A helical surface that mixes oily and charged side chains asks two things of a binder: cover the hydrophobic groups, and leave the nearby charges with water or a suitable partner. That is the problem posed by this site on a thiosulfate sulfurtransferase from a Marinimicrobia bacterium. All the structures and binding outcomes here are computed, not measured.

The target: MSFQDISIKDFKRDLKHKALIIDIRDEESYHRGNISGSVNYNSEDIIKLIEESVKKEQRNKNIVICCYHGNSSRKVASFLSENGFNNIYSLIGGFSAWQNS

The starting nanobody, numbered sequentially along its chain: QVQLVESGGGLVQAGGSLRLSCAASRRISSFKSMAWFRQAPGKEREFVAKIYIDLGFTTYGDSVKGRFTISRDKGKNTVYLQMDSLKPEDTAVYYCAASRRSTVSTGPSYFDYWGQGTQVTVSS

In silico complex, binder last:
Amino acid sequence: MSFQDISIKDFKRDLKHKALIIDIRDEESYHRGNISGSVNYNSEDIIKLIEESVKKEQRNKNIVICCYHGNSSRKVASFLSENGFNNIYSLIGGFSAWQNS
Amino acid sequence: QVQLVESGGGLVQAGGSLRLSCAASRRISSFKSMAWFRQAPGKEREFVAKIYIDLGFTTYGDSVKGRFTISRDKGKNTVYLQMDSLKPEDTAVYYCAASRRSTVSTGPSYFDYWGQGTQVTVSS
């Protein structure tokens, strides 16, 4: 299984209203500004998500990973995909791109 | 053949610290995760800590969380276990293990390679 990259445009159109939006930036950066409706996850939260999502229904949940610039989110998205999630997306350009959109 | 060699064990007083090292015979980036386990006499092998090599994510057993820190140095092909605030209950043989799998499971059967162990003894 692999993840998909998603543009800001496609994210707004197709996923923002229904996906679990996970922001993996540090807590301070998240509180200074974030995508409305997103949740801030650290590494422990990512591991717990995998442990709790062994059921088929949760494996198909749409999940969008957001970081600062889109690089670390691809690594986390890959990790989630390797652990059974089928609909994982990495936001191209991260929160930086979101701010400028 | 993959070999894992632990070092840094020894005798230490309660409240003290030790740093264990696990040197791998191949690049640790070839593994998905590496872990420390421990076994006291008459007890089952217990999960201590795991690190996901690429991401650097770490997980800990409940009994050591907040006191132990697992880390890695890809350049030296080594994983470390910094053990602080040691208790007599931490006395055990400590084993380094490695897995080719990304699984979040912590059972010993999920690890493909094992070291021979290093003794840690914490006196009261």
């Amino acid at each position: 299984m692999s993840f998909q990259d998603i543009s800001i445009k496609d994210f707004k159109r197709d996923l923002k209203h229904k996906a679990l939006i996970i922001d993996i930036r540090d807590e301070e950066s998240y509180h200074r500004g974030n995508i409305s409706g997103s949740v801030n996850y650290n590494s422990e939260d990512i591991i717990k998500l995998i442990e709790e999502s062994v059921k088929k229904e949760q494996r198909n949940k749409n999940i969008v990973i957001c970081c600062y610039h889109g690089n670390s989110s691809r690594k986390v998205a890959s990790f989630l995909s390797e652990n059974g999630f089928n609909n994982i997306y990495s936001l191209i350009g991260g929160f930086s791109a979101w701010q400028n959109s | 053949q993959v070999q894992l060699v632990e070092s840094g064990g020894g005798l230490v007083q309660a409240g003290g610290s030790l740093r264990l090292s696990c040197a791998a015979s191949r690049r640790i980036s070839s593994f998905k995760s590496m872990a420390w386990f421990r076994q006291a006499p008459g007890k089952e092998r217990e999960f201590v800590a795991k690190i996901y090599i690429d991401l650097g994510f770490t997980t800990y057993g409940d009994s050591v969380k907040g006191r132990f820190t697992i880390s890695r140095d890809k350049g030296k092909n080594t994983v470390y276990l910094q053990m602080d605030s040691l208790k007599p209950e931490d006395t055990a043989v400590y084993y380094c293990a490695a897995s080719r799998r990304s699984t979040v499971s912590t059972g010993p059967s999920y690890f493909d390679y094992w070291g021979q162990g290093t003794q840690v003894t914490v006196s009261s």

The nanobody's CDR2 loop lies against the target's Ile46, Ile47 and Phe79, while CDR3 reaches Ile50 and Asn83. Its Lys32 and Lys65 form salt bridges with the target's Glu82 and Glu44. Each step changes the nanobody and is compared with the reference, the best design so far.

## Step 1: L55Y and S102N

Leu55 in CDR2 packs against the target's Lys75 and Phe79, and Ser102 in CDR3 hydrogen-bonds to its Glu82 and, through the backbone, Asn83. Together, L55Y and S102N are predicted to weaken binding sharply. No reliable bound structure emerges. Tyrosine may be too bulky, though either change could be responsible.

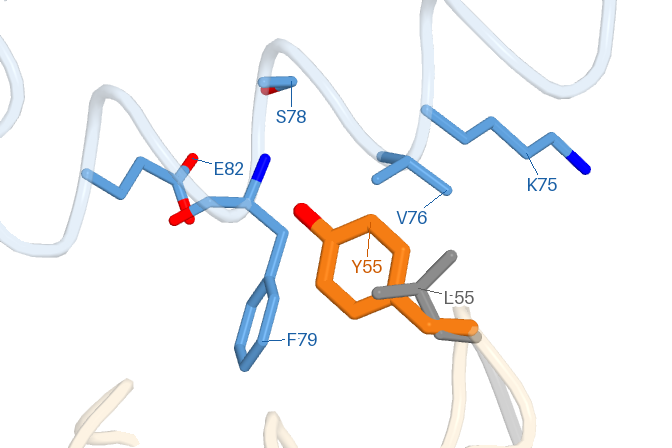
L55Y beside the target's Lys75 and Phe79, with the old side chain in gray, the new one in orange and target residues in blue. Only one of the repeated predictions is pictured each time, with dashes for its possible hydrogen bonds; only those that persist from model to model count as bonds in the text.

## Step 2: L55I and F57W

Leu55 shares the target's Phe79 with its CDR2 neighbor Phe57, which also touches Ser43 and Ile46. L55I with F57W is predicted to preserve affinity. Ile55 keeps leucine's partners and Trp57 adds the target's Ile47 and Val76, but the nanobody's Thr59 loses Ile47. Gains and losses may cancel.

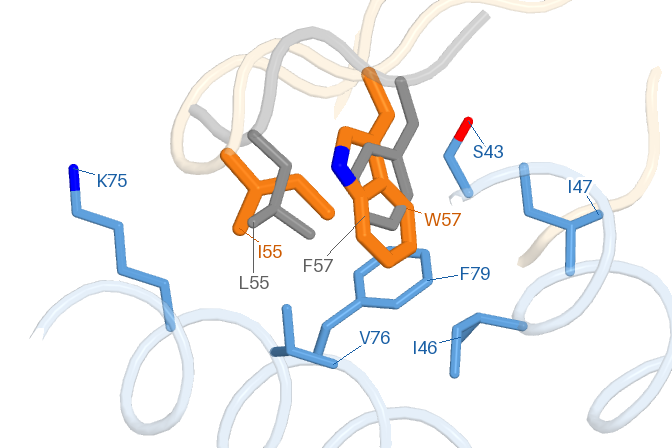
L55I and F57W among the target's Ile46, Ile47, Lys75, Val76 and Phe79.

## Step 3: T103S

Thr103 in CDR3 only grazes the target's Asn83. With T103S, modeled binding appears unaffected. Serine is just as peripheral, so the missing methyl probably contributed little, although Ser102 loses its backbone bond to Asn83.

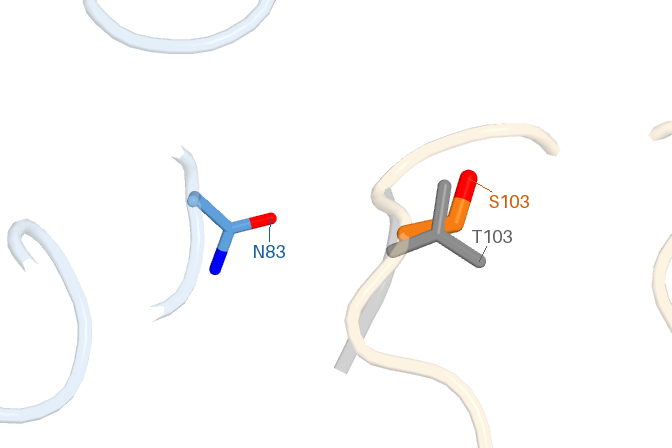
T103S near the target's Asn83.

## Step 4: F57W and V104L

Phe57 covers the target's Ser43, Ile46 and Phe79, while Val104 in CDR3 rests on Ile47, Ile50 and Glu51. With F57W and V104L, predicted affinity comes out even. Trp57 reaches Val76, and Leu104 adds a backbone hydrogen bond to Asn83. Possibly offsetting this, the nanobody's Tyr52 and Thr59 leave Ile47 and its Lys65 salt bridge breaks.

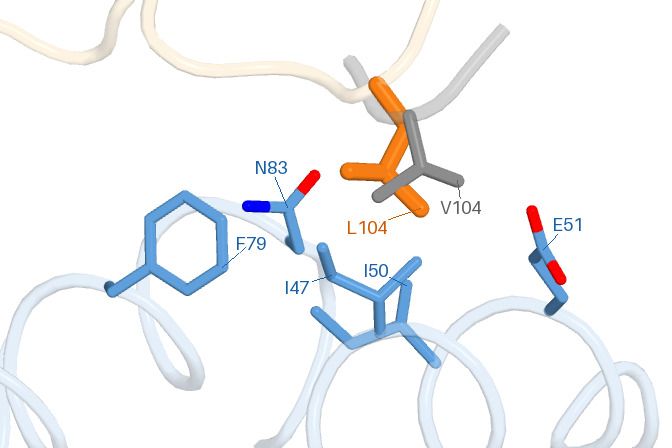
V104L against the target's Ile47, Ile50, Glu51 and Asn83.

## Step 5: Y52E and L55F

Tyr52 in CDR2 lies on the target's Ile47 and Phe79, and Leu55 on Lys75 and Phe79. When Y52E and L55F are introduced, predicted binding is greatly weakened, with no dependable pose. A charge on hydrophobic surface and a ring replacing leucine are both plausible causes.

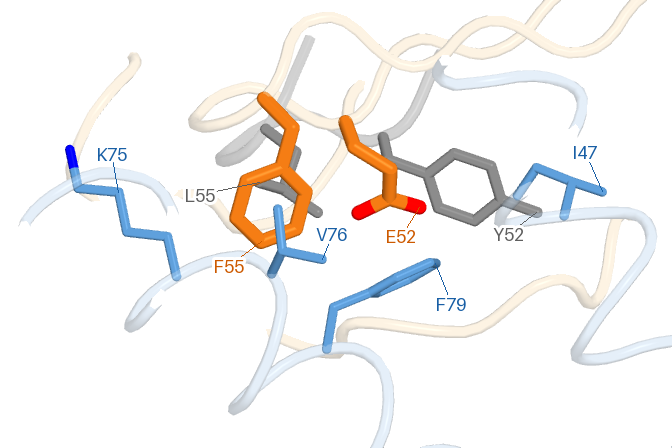
Y52E and L55F by the target's Ile47, Lys75 and Phe79.

## Step 6: L55M and S102Q

Leu55 meets the target's Lys75 and Phe79, and Ser102 bonds to Glu82 and Asn83. Modeling L55M with S102Q destabilizes the complex. Met55 keeps both contacts, while Gln102 bonds to Glu82 and touches Phe79 but gives up Asn83. The longer side chains may fit less comfortably, though their effects cannot be separated.

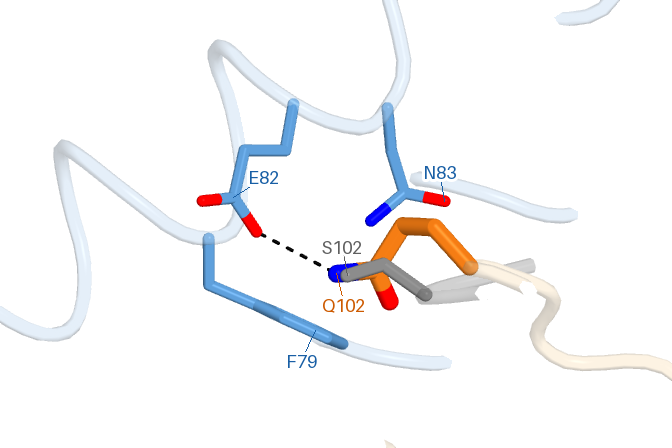
S102Q beside the target's Phe79, Glu82 and Asn83.

## Step 7: G107S

Gly107 in CDR3 has no lasting contact with the target. G107S leaves predicted binding unchanged. Serine makes no steady contact either, which probably explains the indifference.

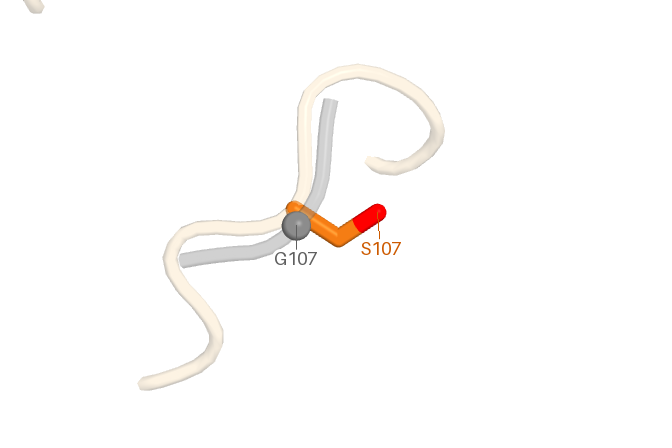
G107S, with no target residue close enough to draw.

## Step 8: L55F and F57P

Leu55 and Phe57 both press on the target's Phe79. L55F with F57P is predicted to reduce affinity severely. The model cannot settle on a complex. Proline removes a broad packing surface and constrains the backbone, but the ring at 55 may be enough by itself.

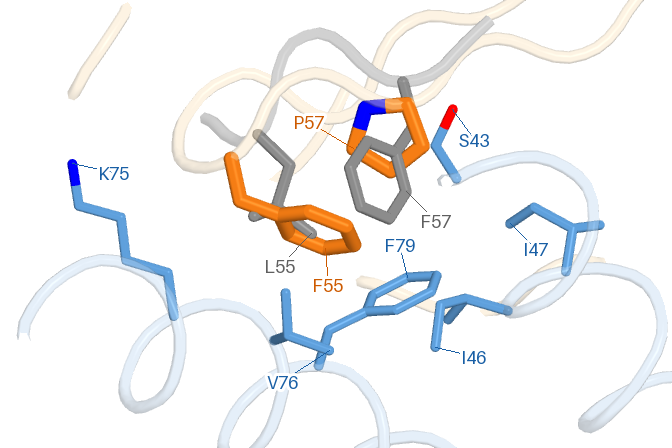
L55F and F57P near the target's Ser43, Ile46, Lys75 and Phe79.

## Step 9: S102G

Ser102 offers its hydroxyl to the target's Glu82. In the presence of S102G, computed binding appears unaffected. That bond disappears, as does the Lys65 salt bridge, while the backbone bond to Asn83 survives. The hydroxyl seems dispensable, perhaps because water can replace it.

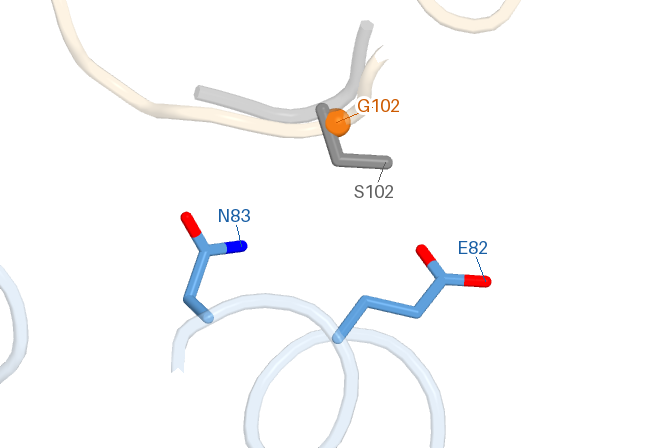
S102G next to the target's Glu82 and Asn83.

## Step 10: Y52F and F57R

Tyr52 and Phe57 together cover the target's Ile46, Ile47 and Phe79. The predicted affinity of the Y52F and F57R variant comes out far behind, and no trustworthy pose is found. Arginine's charge on an oily patch is the likelier cause, though the lost tyrosine hydroxyl could matter too.

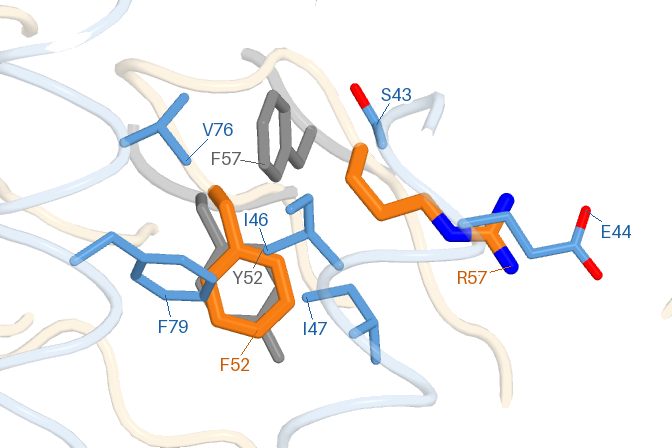
Y52F and F57R facing the target's Ile46, Ile47 and Phe79.

## Step 11: L55F

Leu55 sits against the target's Lys75 and Phe79. When L55F is introduced alone, predicted binding is drastically weakened, without a credible complex. A rigid ring probably does not fit here. This change could account for steps 5 and 8, so those say little about Glu52 or Pro57.

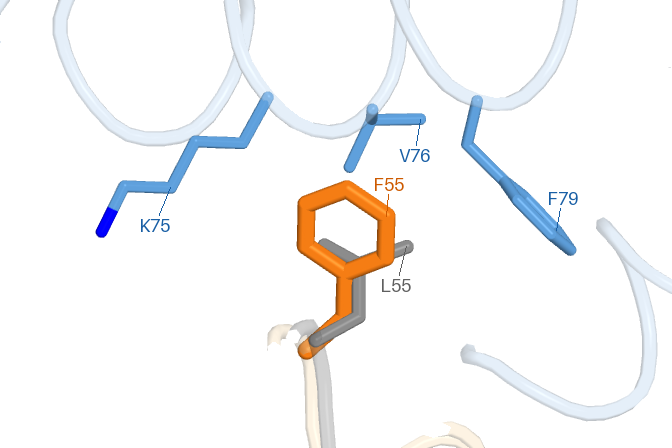
L55F by the target's Lys75, Val76 and Phe79.

## Step 12: T59S and V104K

Thr59 in CDR2 and Val104 both touch the target's Ile47, and Val104 also meets Ile50 and Glu51. Modeling T59S with V104K strongly destabilizes the complex, leaving its arrangement uncertain. Placing a charge against two isoleucines may cost more than nearby Glu51 can repay, although the serine's role is unresolved.

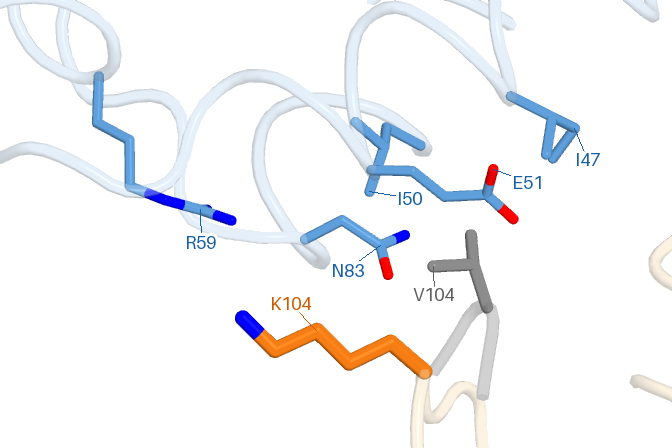
V104K near the target's Ile47, Ile50 and Glu51.

## Step 13: F57W

Phe57 packs against the target's Ser43, Ile46 and Phe79. F57W alone strengthens predicted binding, and this design becomes the reference. Tryptophan keeps those partners and adds Ile47 and Val76, while Thr59 loses Ile47. The wider ring likely buries more hydrophobic surface. In hindsight, L55I and V104L may each have offset this gain.

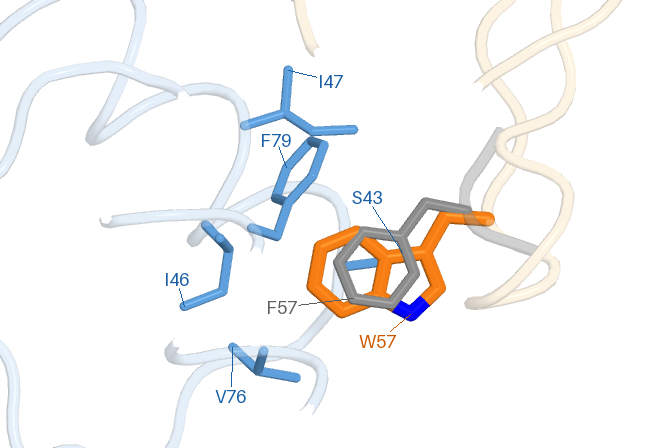
F57W against the target's Ser43, Ile46, Ile47, Val76 and Phe79.

## Step 14: L55F alongside Trp57

Leu55 still contacts the target's Lys75 and Phe79. Compared with the new reference, L55F is predicted to reduce affinity steeply. Again no convincing pose forms, suggesting that Trp57 does not relieve the crowding.

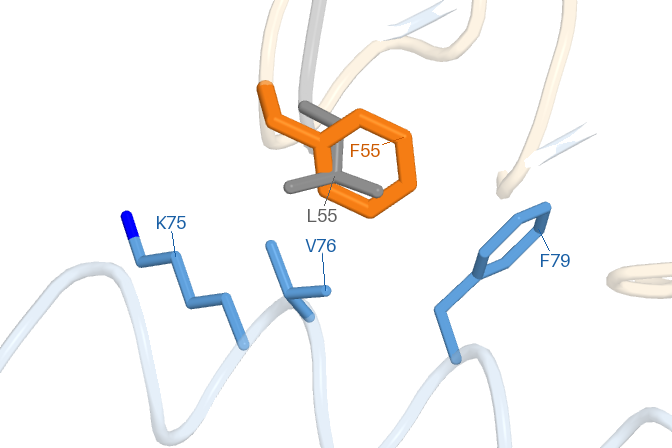
L55F beside the target's Lys75, Val76 and Phe79.

## Step 15: L55A and W57L

Leu55 touches the target's Lys75 and Phe79, and Trp57 spans Ser43, Ile46, Ile47, Val76 and Phe79. With L55A and W57L, modeled binding appears enhanced, and both are carried into the reference.

Ala55 keeps only Lys75, and Leu57 keeps Ser43, Ile46 and Phe79. The nanobody's Thr58 gains a backbone hydrogen bond to Ser43, while its Ser102 loses Glu82 and its framework Lys74 approaches the target's like-charged Lys75. Smaller side chains may let CDR2 settle closer, but neither change can be credited alone.

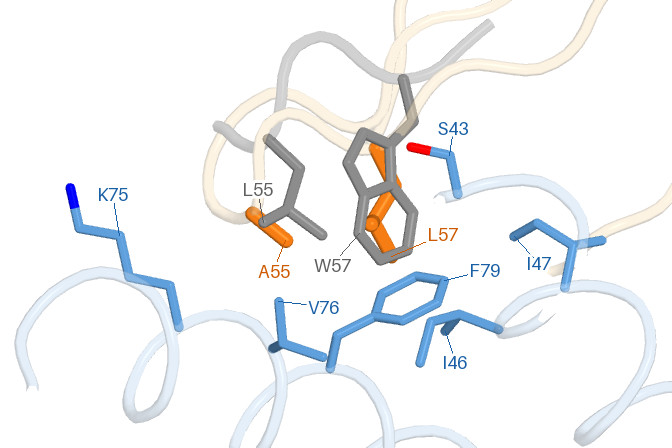
L55A and W57L among the target's Ser43, Ile46, Lys75 and Phe79.

## Step 16: S102R

Ser102 now only brushes the target's Glu82 and Asn83. The S102R variant comes out behind in predicted affinity. Arginine forms no salt bridge with Glu82, and Ala55 loses Lys75, although Thr59 regains Ile47. Since glycine was tolerated earlier, this position may favor small residues.

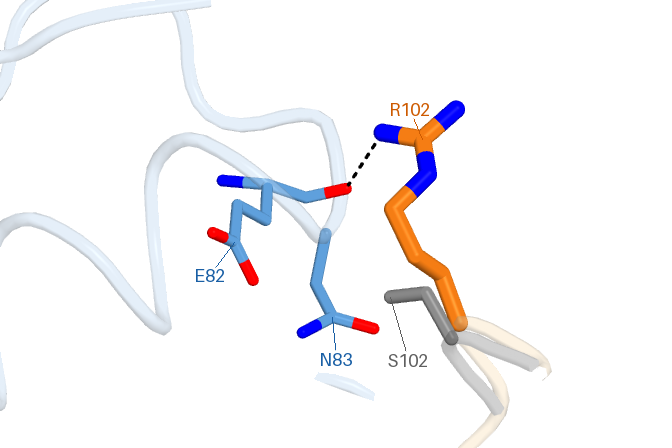
S102R near the target's Glu82 and Asn83.

## Step 17: A55Y

Ala55 touches only the target's Lys75. When A55Y is introduced, predicted binding is greatly weakened and no reliable pose remains. Even beside the smaller Leu57, an aromatic ring seems too large here.

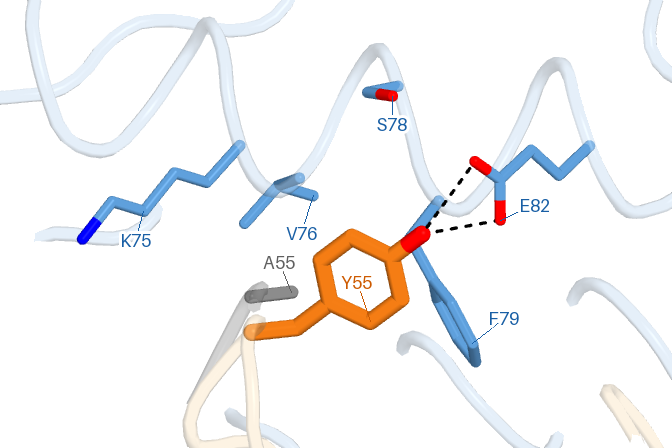
A55Y beside the target's Lys75, Val76 and Phe79.

## Step 18: D54Y

Asp54 in CDR2 makes glancing contact with the target's Lys75. When D54Y is modeled, the complex is about as stable as before. Tyrosine packs against Lys75, Ala55 loses that contact, and the nanobody's Lys74 is no longer close to it. This looks like an even trade, and the reference keeps Asp54.

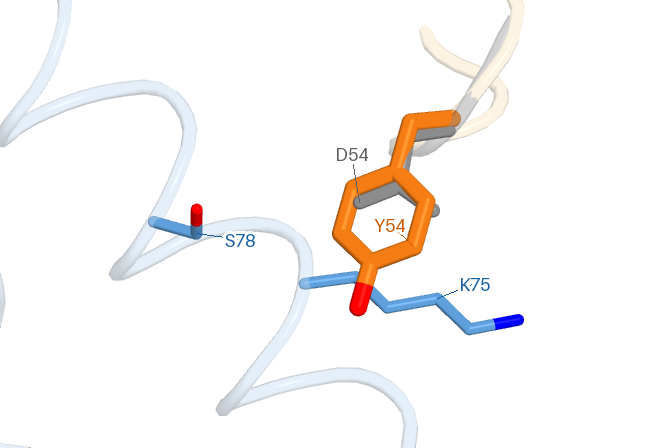
D54Y next to the target's Lys75 and Ser78.

## Step 19: K32E

Lys32 in CDR1 forms a salt bridge with the target's Glu82. K32E weakens predicted binding. Two negative charges now sit close together, and Ala55 loses Lys75. Swapping attraction for repulsion is the likely cause.

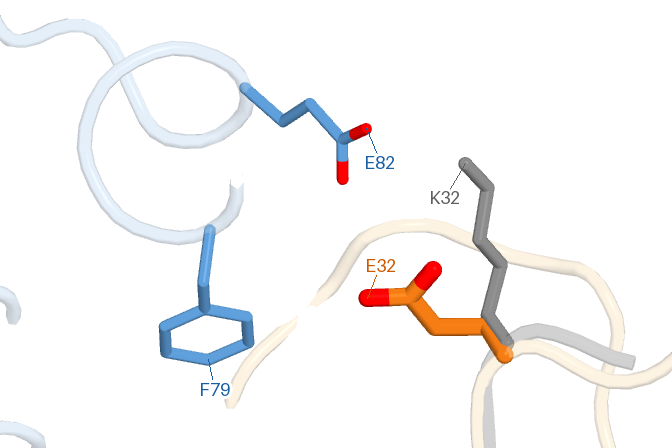
K32E near the target's Phe79 and Glu82.

## What this target wants

The best design comes from step 15 and differs from the start by L55A and F57L. It is predicted to bind better than the starting nanobody, with moderate confidence in the modeled interface.

The final sequence: QVQLVESGGGLVQAGGSLRLSCAASRRISSFKSMAWFRQAPGKEREFVAKIYIDAGLTTYGDSVKGRFTISRDKGKNTVYLQMDSLKPEDTAVYYCAASRRSTVSTGPSYFDYWGQGTQVTVSS

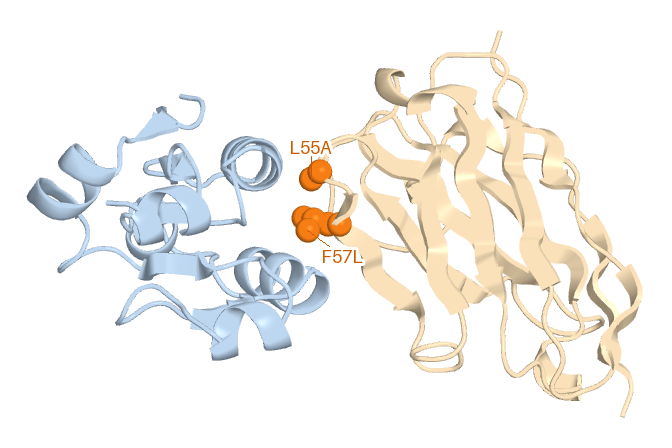
The whole final complex, with the target pale blue, the nanobody pale orange and the side chains that differ from the start as orange spheres.

The predictions favor hydrophobic side chains at nanobody positions 52, 57 and 104, covering the target's Ile46, Ile47, Ile50 and Phe79. Designs with a charge at these positions all fare badly, though each carries a second change. Position 55 suits a modest, nonaromatic residue. Tryptophan at 57 helps beside Leu55, but the leaner Ala55 and Leu57 pair does better still, with Thr58's backbone bonded to the target's Ser43.

Around that core, the models favor lysine at 32 opposite the target's Glu82 and a small residue at 102. Lys65 pairs with the target's Glu44 but seems less essential, and positions 54, 103 and 107 tolerate the changes tried. What the predictions argue against is an acid at 32, arginine at 102 and, most consistently, an aromatic ring at 55.